# Designing a minibinder against an extensin-like protein

Our target is the extensin-like protein C-terminus from Microvirga.

Target sequence: MPPAGEDQQKVSEVSEADKACIDNLEKLGLRFEKRPPVQENACKIANPVSVSGLPNGVEISPVSLMECRYAEGLARWVGEVVVPRAGEHLKAAPKKILIGTSYQCRDQRSGAKLSEHAFGNGVDVMGFEFDKSGPLTIKFQAEGSPEAAFQSAIQKEACAIFSTVLGPGADADHGDHLHLDMRARKGDYRICQ

Starting binder: NNYFYLLLRDLERLRREFERRGLQQDVDAADDILDDYKASGRNPEDYWKLKGIVRAMKRKAAQ

Co-folded model of the target and the binder:
Amino acid sequence: MPPAGEDQQKVSEVSEADKACIDNLEKLGLRFEKRPPVQENACKIANPVSVSGLPNGVEISPVSLMECRYAEGLARWVGEVVVPRAGEHLKAAPKKILIGTSYQCRDQRSGAKLSEHAFGNGVDVMGFEFDKSGPLTIKFQAEGSPEAAFQSAIQKEACAIFSTVLGPGADADHGDHLHLDMRARKGDYRICQ
Amino acid sequence: NNYFYLLLRDLERLRREFERRGLQQDVDAADDILDDYKASGRNPEDYWKLKGIVRAMKRKAAQ
Repeated sequence: MPPAGEDQQKVSEVSEADKACIDNLEKLGLRFEKRPPVQENACKIANPVSVSGLPNGVEISPVSLMECRYAEGLARWVGEVVVPRAGEHLKAAPKKILIGTSYQCRDQRSGAKLSEHAFGNGVDVMGFEFDKSGPLTIKFQAEGSPEAAFQSAIQKEACAIFSTVLGPGADADHGDHLHLDMRARKGDYRICQ
Repeated sequence: NNYFYLLLRDLERLRREFERRGLQQDVDAADDILDDYKASGRNPEDYWKLKGIVRAMKRKAAQ
């Protein structure tokens, strides 16, 4: 009979990595709840968390389900990029990050490969709220405006954290969100717009 | 919807250009994206993503 230690070692290693990720979220100051693993057909999240708060007191709206490692990356982007660039360009601190889509399990009969949203490994950022102004929505911003500088910086610098960064395109494409995912690619290849 | 197939055609052209230049990581990424979208249901979100990806890869090719 094969020794049981190999199966126990693999389970123990997954459990240790999952625990280390949760510990990192606590150290980063997220507000979150651990959730049971998700399995909906081919859609799955092995170590899911429901996130309600990110570093520097930034709320996430709505509360969003995601893979623990993705939540860690999102927290780093908000704390290390979004907050400092908002201070620099807008002279303000964000109160909320507005999410359009986080986890989404589409009908697999569409023919396309499931998106990273199906694995809790991507979000669509719609904008930000600040205490004393209306929301800043992701869109084509006025050239030379502080909003344009802020949006451009947070999109560019997202590429240090996320492997896919897509935002509003050229003149014929009036996109209304930033898509940020952590899809694994060979050689840590990044696709950043 | 005709534009979806034009995007895939553009990506195939980019892949060939990357291959001619010996840019193997770009080739591998293009192949992965072509595989992702080869049988897409052409929903608006997939179209938007593919359009953004092709733009990003066009920019890489221009460098």

All the structures we discuss are computed, as is every verdict on whether binding rises, falls or holds steady; nothing is measured.

## E45Y

E45Y leaves the binder's predicted hold on the target much looser than that of the incumbent, our best design so far, which is now the starting sequence. Binder Glu45, in helix 3, sits near the like-charged target Asp124. Tyrosine removes that charge and hydrogen-bonds to target Arg183, while binder Lys60 loses its hydrogen bond to the backbone of target Arg190. Relieving a repulsion sounds helpful, and these contacts do not readily explain so large a drop. We keep glutamate.

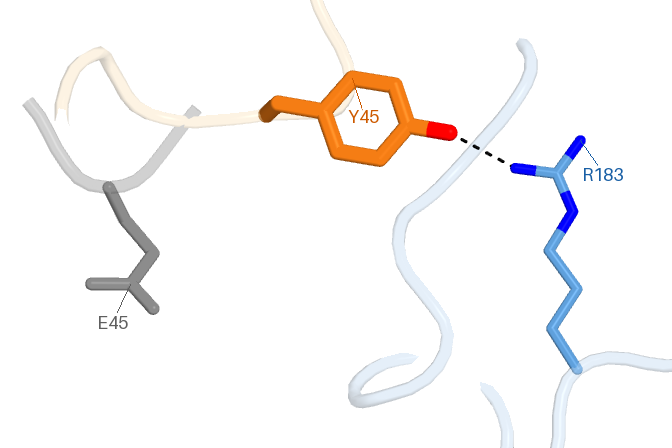
E45Y beside target Arg183, with the old binder laid onto the new pose, the old side chain gray, the new one orange and target residues blue. The close-ups each come from a single predicted structure, whose polar contacts are dashed; some don't hold up in repeat predictions, and the text doesn't count them.

## A39F

Predicted affinity after A39F stands below the incumbent's. Binder Ala39, in helix 2, only grazes the target loop at Ser110, Gly111 and Ala112, and phenylalanine does no more. Elsewhere, binder Lys51 gains a salt bridge to target Asp173, and the Lys60 hydrogen bond disappears. The ring seems to add greasy bulk without finding anywhere to bury it, so alanine stays.

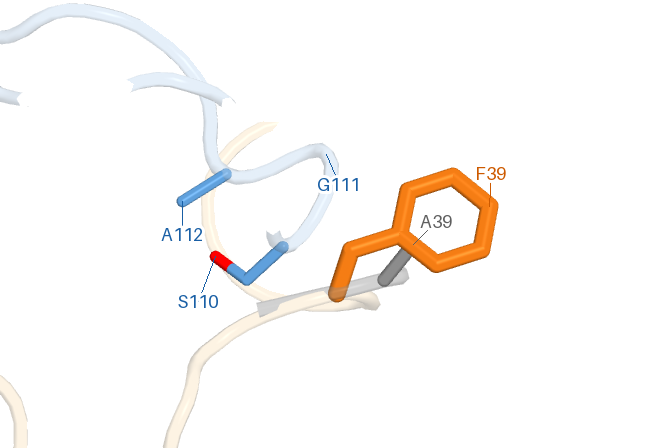
A39F with target Ser110, Gly111 and Ala112.

## A56L

A56L against the incumbent: weaker, by prediction. Binder Ala56, in helix 3, just reaches target Ile191, Cys192 and Gln193. Leucine rests properly against that stretch, although the Lys60 hydrogen bond is again missing. More contact has not helped, perhaps because leucine is too long to fit comfortably. We set it aside.

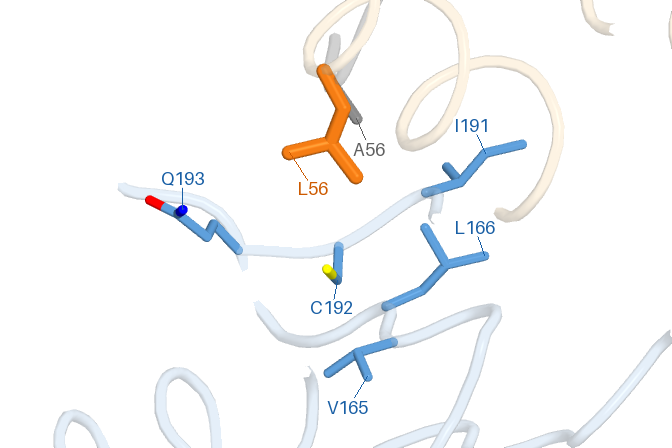
A56L with target Leu166, Ile191, Cys192 and Gln193.

## K60I

Should K60I be adopted, we expect the target to be held about equally tightly. Near the end of helix 3, binder Lys60 lies against target Tyr189 and bonds to the Arg190 backbone. Isoleucine only brushes the tyrosine. Meanwhile, binder Arg55 switches its salt bridge from target Asp173 to Asp171, which binder Lys51 also engages. The Lys60 hydrogen bond thus looks dispensable, or at least replaceable. With nothing gained, the incumbent stands.

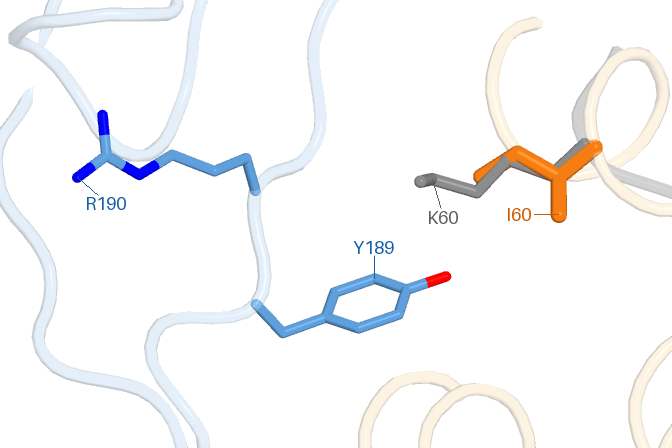
K60I with target Tyr189 and Arg190.

## G41D/M57F

G41D/M57F tightens the modelled hold relative to the incumbent. In helix 3, binder Met57 contacts target Tyr189, whereas phenylalanine spans both Tyr189 and Ile191. In the binder's loop, Gly41 skims target Ser110 and Ala112, and aspartate finds no lasting partner. The Lys60 hydrogen bond goes, as does the contact between binder Asp28 and target Lys186.

An aromatic ring covering more hydrophobic surface is a plausible explanation, but the substitutions arrive together, so we cannot assign the credit. Both go forward in the new incumbent.

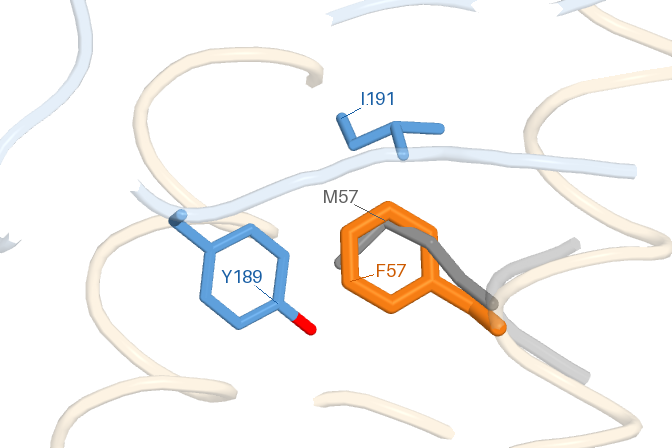
M57F with target Tyr189 and Ile191.

## D36N/I53R

Computed affinity after D36N/I53R stands far below the incumbent's. The variant has no reliable bound arrangement, so we can reason only from what it gives up. Binder Asp36, in helix 2, lies along target Lys113 and forms a salt bridge with Arg183, which neutral asparagine cannot do. Binder Ile53, in helix 3, nestles against target Leu166 and Ile191, an unwelcoming place for arginine's charge. Either change could be responsible, and we keep neither.

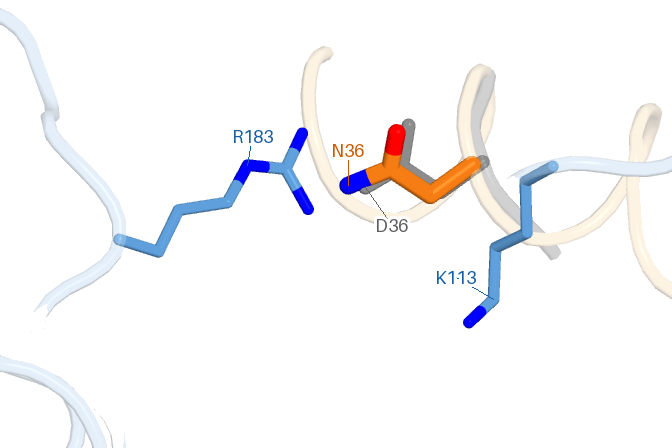
D36N with target Lys113 and Arg183, the variant laid onto the earlier design's pose.

## D26E/N43Y

D26E/N43Y against the incumbent: much weaker in the prediction. Binder Asp26, in helix 2, touches and hydrogen-bonds to target Tyr189, and glutamate preserves both interactions. Binder Asn43, in the loop, hardly meets target Arg106; tyrosine leans on it and bonds to the Asp107 backbone.

Further off, binder Glu45 trades a hydrogen bond with target His177 for a salt bridge with Arg106. Binder Asp28 and Ala56 pick up contacts, while Lys60 leaves Tyr189. The interface rearranges, but no obvious defect accounts for the loss. The incumbent remains.

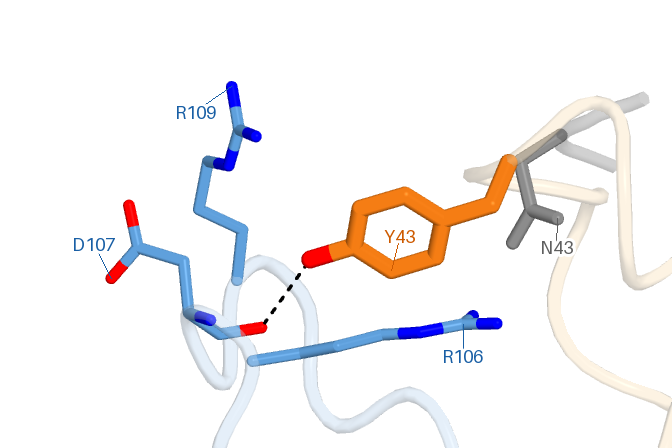
N43Y with target Arg106, Asp107 and Arg109.

## W48F/R55Y

If we adopt W48F/R55Y, the modelled grip stays about the same. Both positions belong to the binder's helix 3. Trp48 covers target Leu166, Gly167, Gly175, His177 and His179, and phenylalanine retains all but His179. Arg55, which in the incumbent pairs with target Asp171 and hydrogen-bonds to Gln193, becomes a tyrosine resting on Gln193. A smaller ring apparently serves at position 48, though the two changes could be offsetting each other. Neither is carried forward.

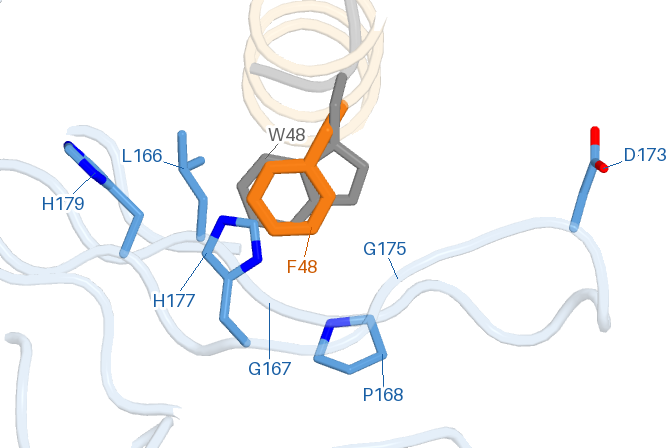
W48F with target Leu166, Gly167, Gly175, His177 and His179.

## A56V

A56V leaves the predicted hold tighter than the incumbent's. Where binder Ala56 only skims the target's C-terminal stretch, valine settles against Ile191 and Gln193, with no other contact changes evident.

Recall that leucine fares worse here, albeit in the starting design. We can infer a size preference: valine may fill a gap that alanine leaves open and leucine overfills. Val56 joins Asp41 and Phe57 in the incumbent.

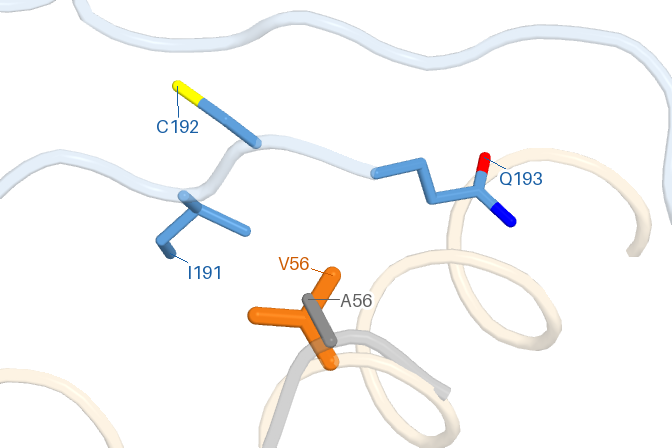
A56V with target Ile191, Cys192 and Gln193.

## E45K/F57L

After E45K/F57L, predicted affinity falls below the incumbent's. Binder Glu45 sits near target Asp124 but also hydrogen-bonds to His177. Lysine loses that bond and meets a like charge of its own, target Arg106. At binder position 57, leucine keeps the contact with target Tyr189 but no longer reaches Ile191. Each substitution has a plausible cost, and this variant cannot separate them. We discard both.

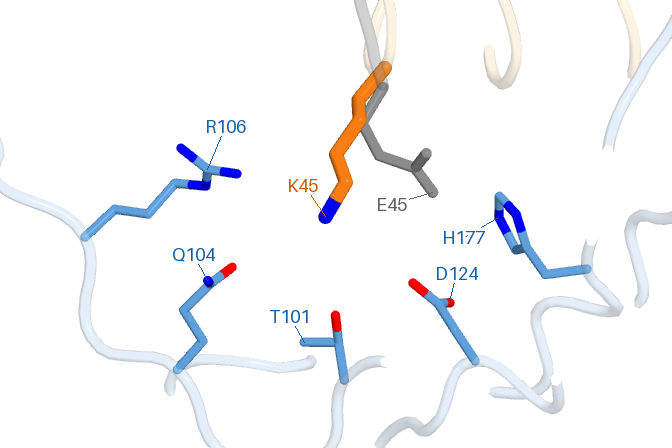
E45K with target Arg106, Asp124 and His177.

## D32V

D32V against the incumbent: far weaker, as modelled. Binder Asp32, in helix 2, is only at the edge of target Arg183, and valine makes no persistent contact at all. Binder Ala39 gains a backbone hydrogen bond to target Lys113, but binder Asp26 no longer rests on target Tyr189, nor binder Ile33 on Ile191. Perhaps a branched, nonpolar side chain in this polar spot shifts the helix on the target. Aspartate stays.

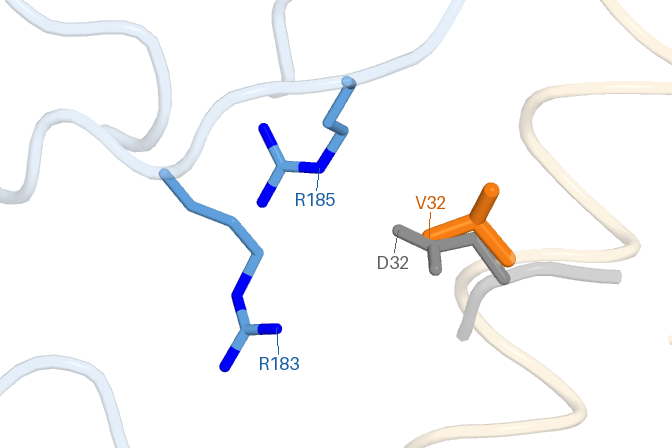
D32V with target Arg183 and Arg185.

## Q25M/D32S

Should we take Q25M/D32S, the target is predicted to be held about as tightly as before. Binder Gln25, in helix 2, lies against target Tyr189; methionine does too, and extends to Gly187. Serine at binder position 32 turns aspartate's glancing contact with target Arg183 into a hydrogen bond. In this pairing, then, position 32 can do without its charge, which suggests that polarity or shape matters more. The incumbent is unchanged.

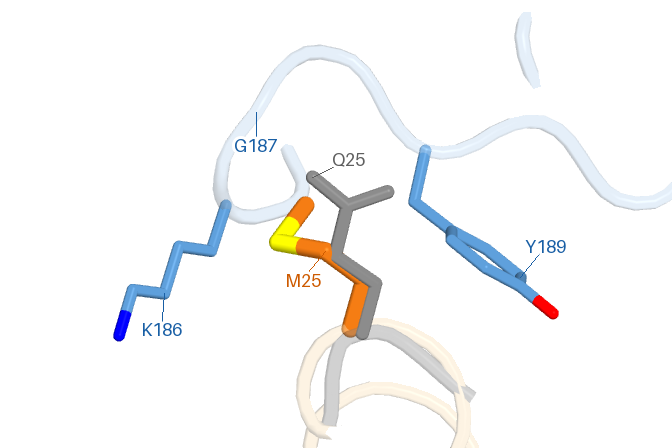
Q25M with target Lys186, Gly187 and Tyr189.

## D26T/D36V

D26T/D36V greatly loosens the computed hold compared with the incumbent. Threonine at binder position 26 still touches target Tyr189 but lacks aspartate's hydrogen bond. Valine at position 36 gives up the salt bridge to target Arg183 and scarcely reaches either that residue or Lys113. Binder Gln25 and Lys60 also come away from Tyr189.

As with D36N/I53R, a steep decline accompanies the loss of Asp36, but again a second substitution clouds the cause. We retain both aspartates.

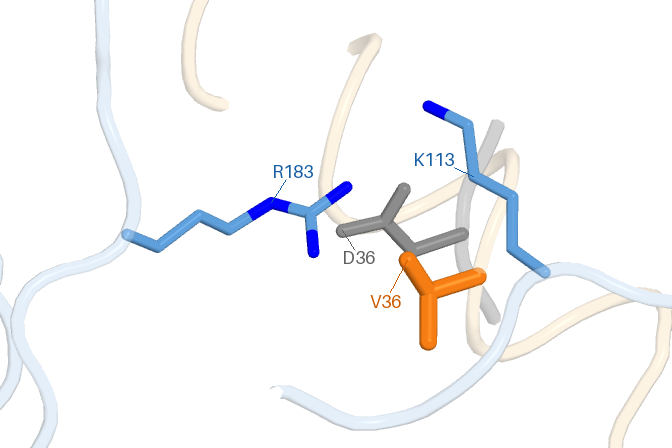
D36V with target Lys113 and Arg183.

## E45K

Predicted affinity after E45K alone stands below the incumbent's. Once more, binder Lys45 forfeits the hydrogen bond to target His177 and sits near Arg106. Binder Asp41 gains a salt bridge with target Arg109, evidently too little to compensate.

So lysine is costly even without F57L, whose own effect remains uncertain. Since tyrosine also fares poorly, glutamate probably suits this mixed patch of histidine, arginine and aspartate better than its nearness to Asp124 suggests. We keep it.

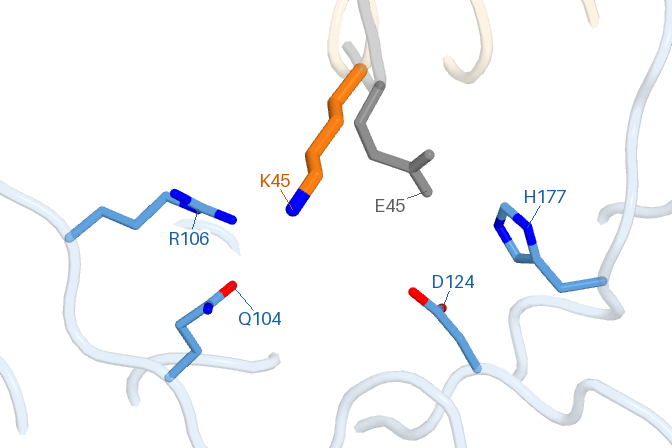
E45K with target Arg106, Asp124 and His177.

## D26E/W48T

D26E/W48T against the incumbent: weaker, according to the prediction. Glutamate at binder position 26 again preserves the interactions with target Tyr189. Threonine at 48, however, keeps no stable contact with the surface that tryptophan covers, from target Leu166 to His179. Binder Glu45 loses its bond to His177, while binder Ala39 and Asp46 gain contacts with target Lys113.

Losing the ring is a natural suspect, but D26E appears in another weakened variant too, so we cannot clear it. Neither substitution is kept.

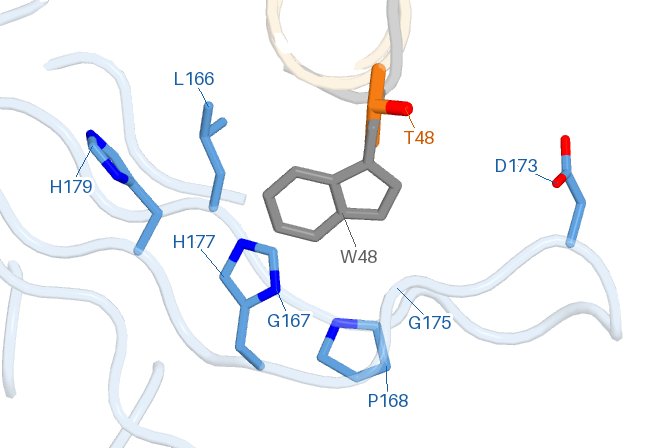
W48T with target Leu166, Gly167, Gly175, His177 and His179.

## Q25K/D26N

With Q25K/D26N adopted, we would expect much the same hold on the target. Lysine at binder position 25 lies against target Tyr189 as glutamine does, presumably using its hydrocarbon stem. Asparagine at 26 has less contact with the tyrosine but keeps the hydrogen bond, which needs no negative charge. We stay with the incumbent.

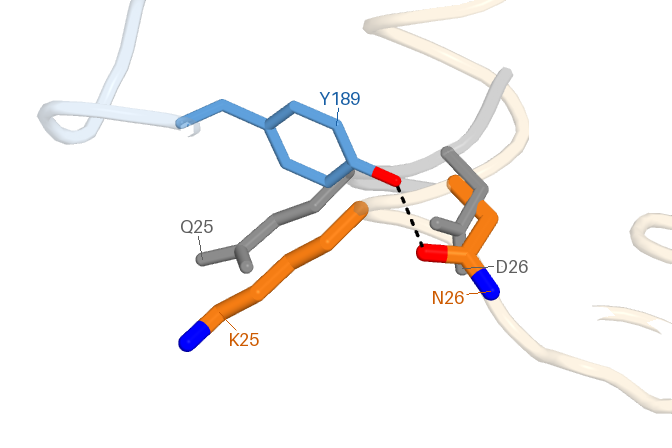
Q25K and D26N with target Tyr189.

## D32E

D32E leaves the predicted hold essentially where the incumbent has it. Binder Asp32 only brushes target Arg183, while the longer glutamate lies along both Arg183 and Arg185 and forms salt bridges with them. Why is there no benefit? Possibly the cost of shedding water and ordering flexible side chains cancels the attraction. We do not carry it forward.

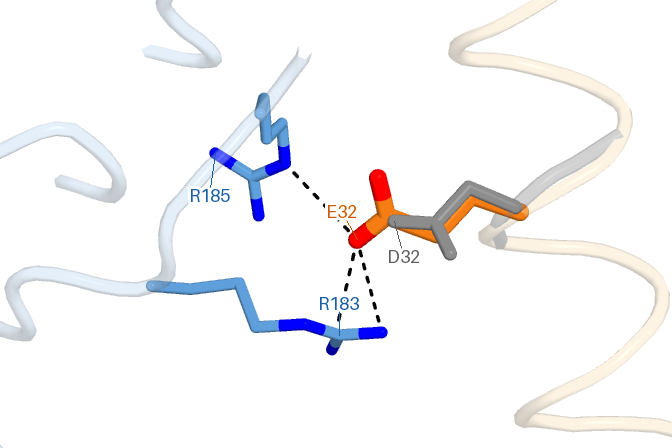
D32E with target Arg183 and Arg185.

## I53K

Modelled affinity after I53K stands far below the incumbent's, and no dependable placement on the target emerges. Binder Ile53 sits against target Leu166 and Ile191, and lysine would bring a charge into that hydrophobic contact. This time the substitution is isolated, so a positive residue here is enough to cause the collapse. That makes I53R a likely contributor to the earlier one, without clearing D36N. Isoleucine stays.

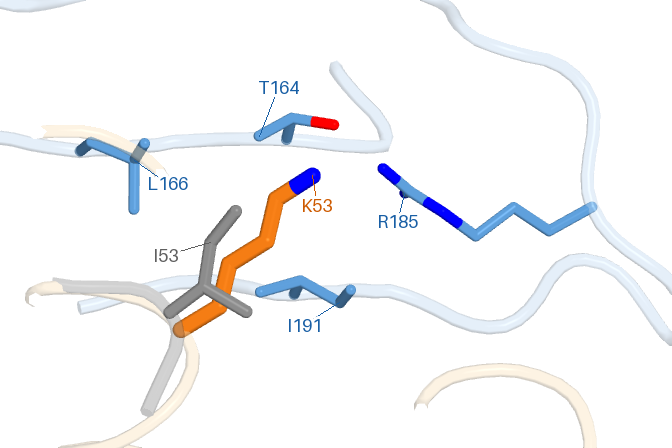
I53K with target Leu166, Arg185 and Ile191, the variant laid onto the earlier design's pose.

## What this target wants from a binder

Our best design overall carries G41D/A56V/M57F. It is predicted to bind more tightly than the starting design, with a confidently modelled interface.

Final binder: NNYFYLLLRDLERLRREFERRGLQQDVDAADDILDDYKASDRNPEDYWKLKGIVRVFKRKAAQ

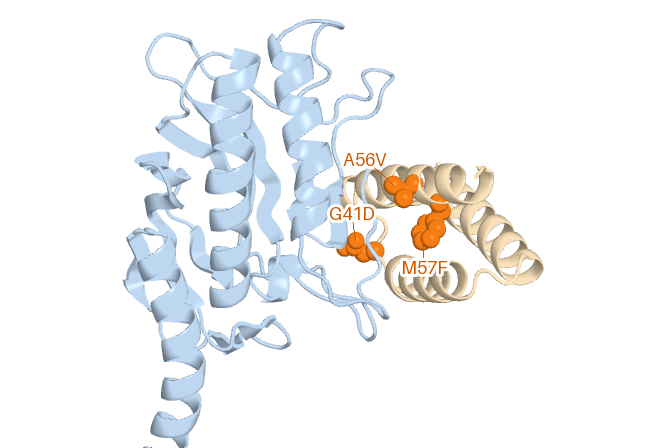
The whole final complex, with the target pale blue, the binder pale orange and the side chains that differ from the start as orange spheres.

The predictions favor a hydrophobic center over target Leu166, Tyr189 and Ile191. On the binder, that means isoleucine at 53, a compact valine at 56 and probably phenylalanine at 57, supported by Ala29, Ile33 and the side chain of Lys49. Next door, they appear to favor an aromatic ring at binder position 48, against target Gly167 and His177.

Around that center, the predictions favor keeping polar partners on the binder: Glu45 by target His177, a polar residue at 32, and, on evidence from paired substitutions, Asp36 by target Arg183 and a short hydrogen-bonding side chain at 26 for Tyr189. Binder positions 25, 55 and 60 look more forgiving.

They argue against positive charge at binder position 53, leucine at 56, phenylalanine at 39, valine at 32, and tyrosine or lysine at 45. Extra contacts at the rim do not reliably help; the clearest predicted gain from a single substitution comes from a modest hydrophobic side chain against target Ile191.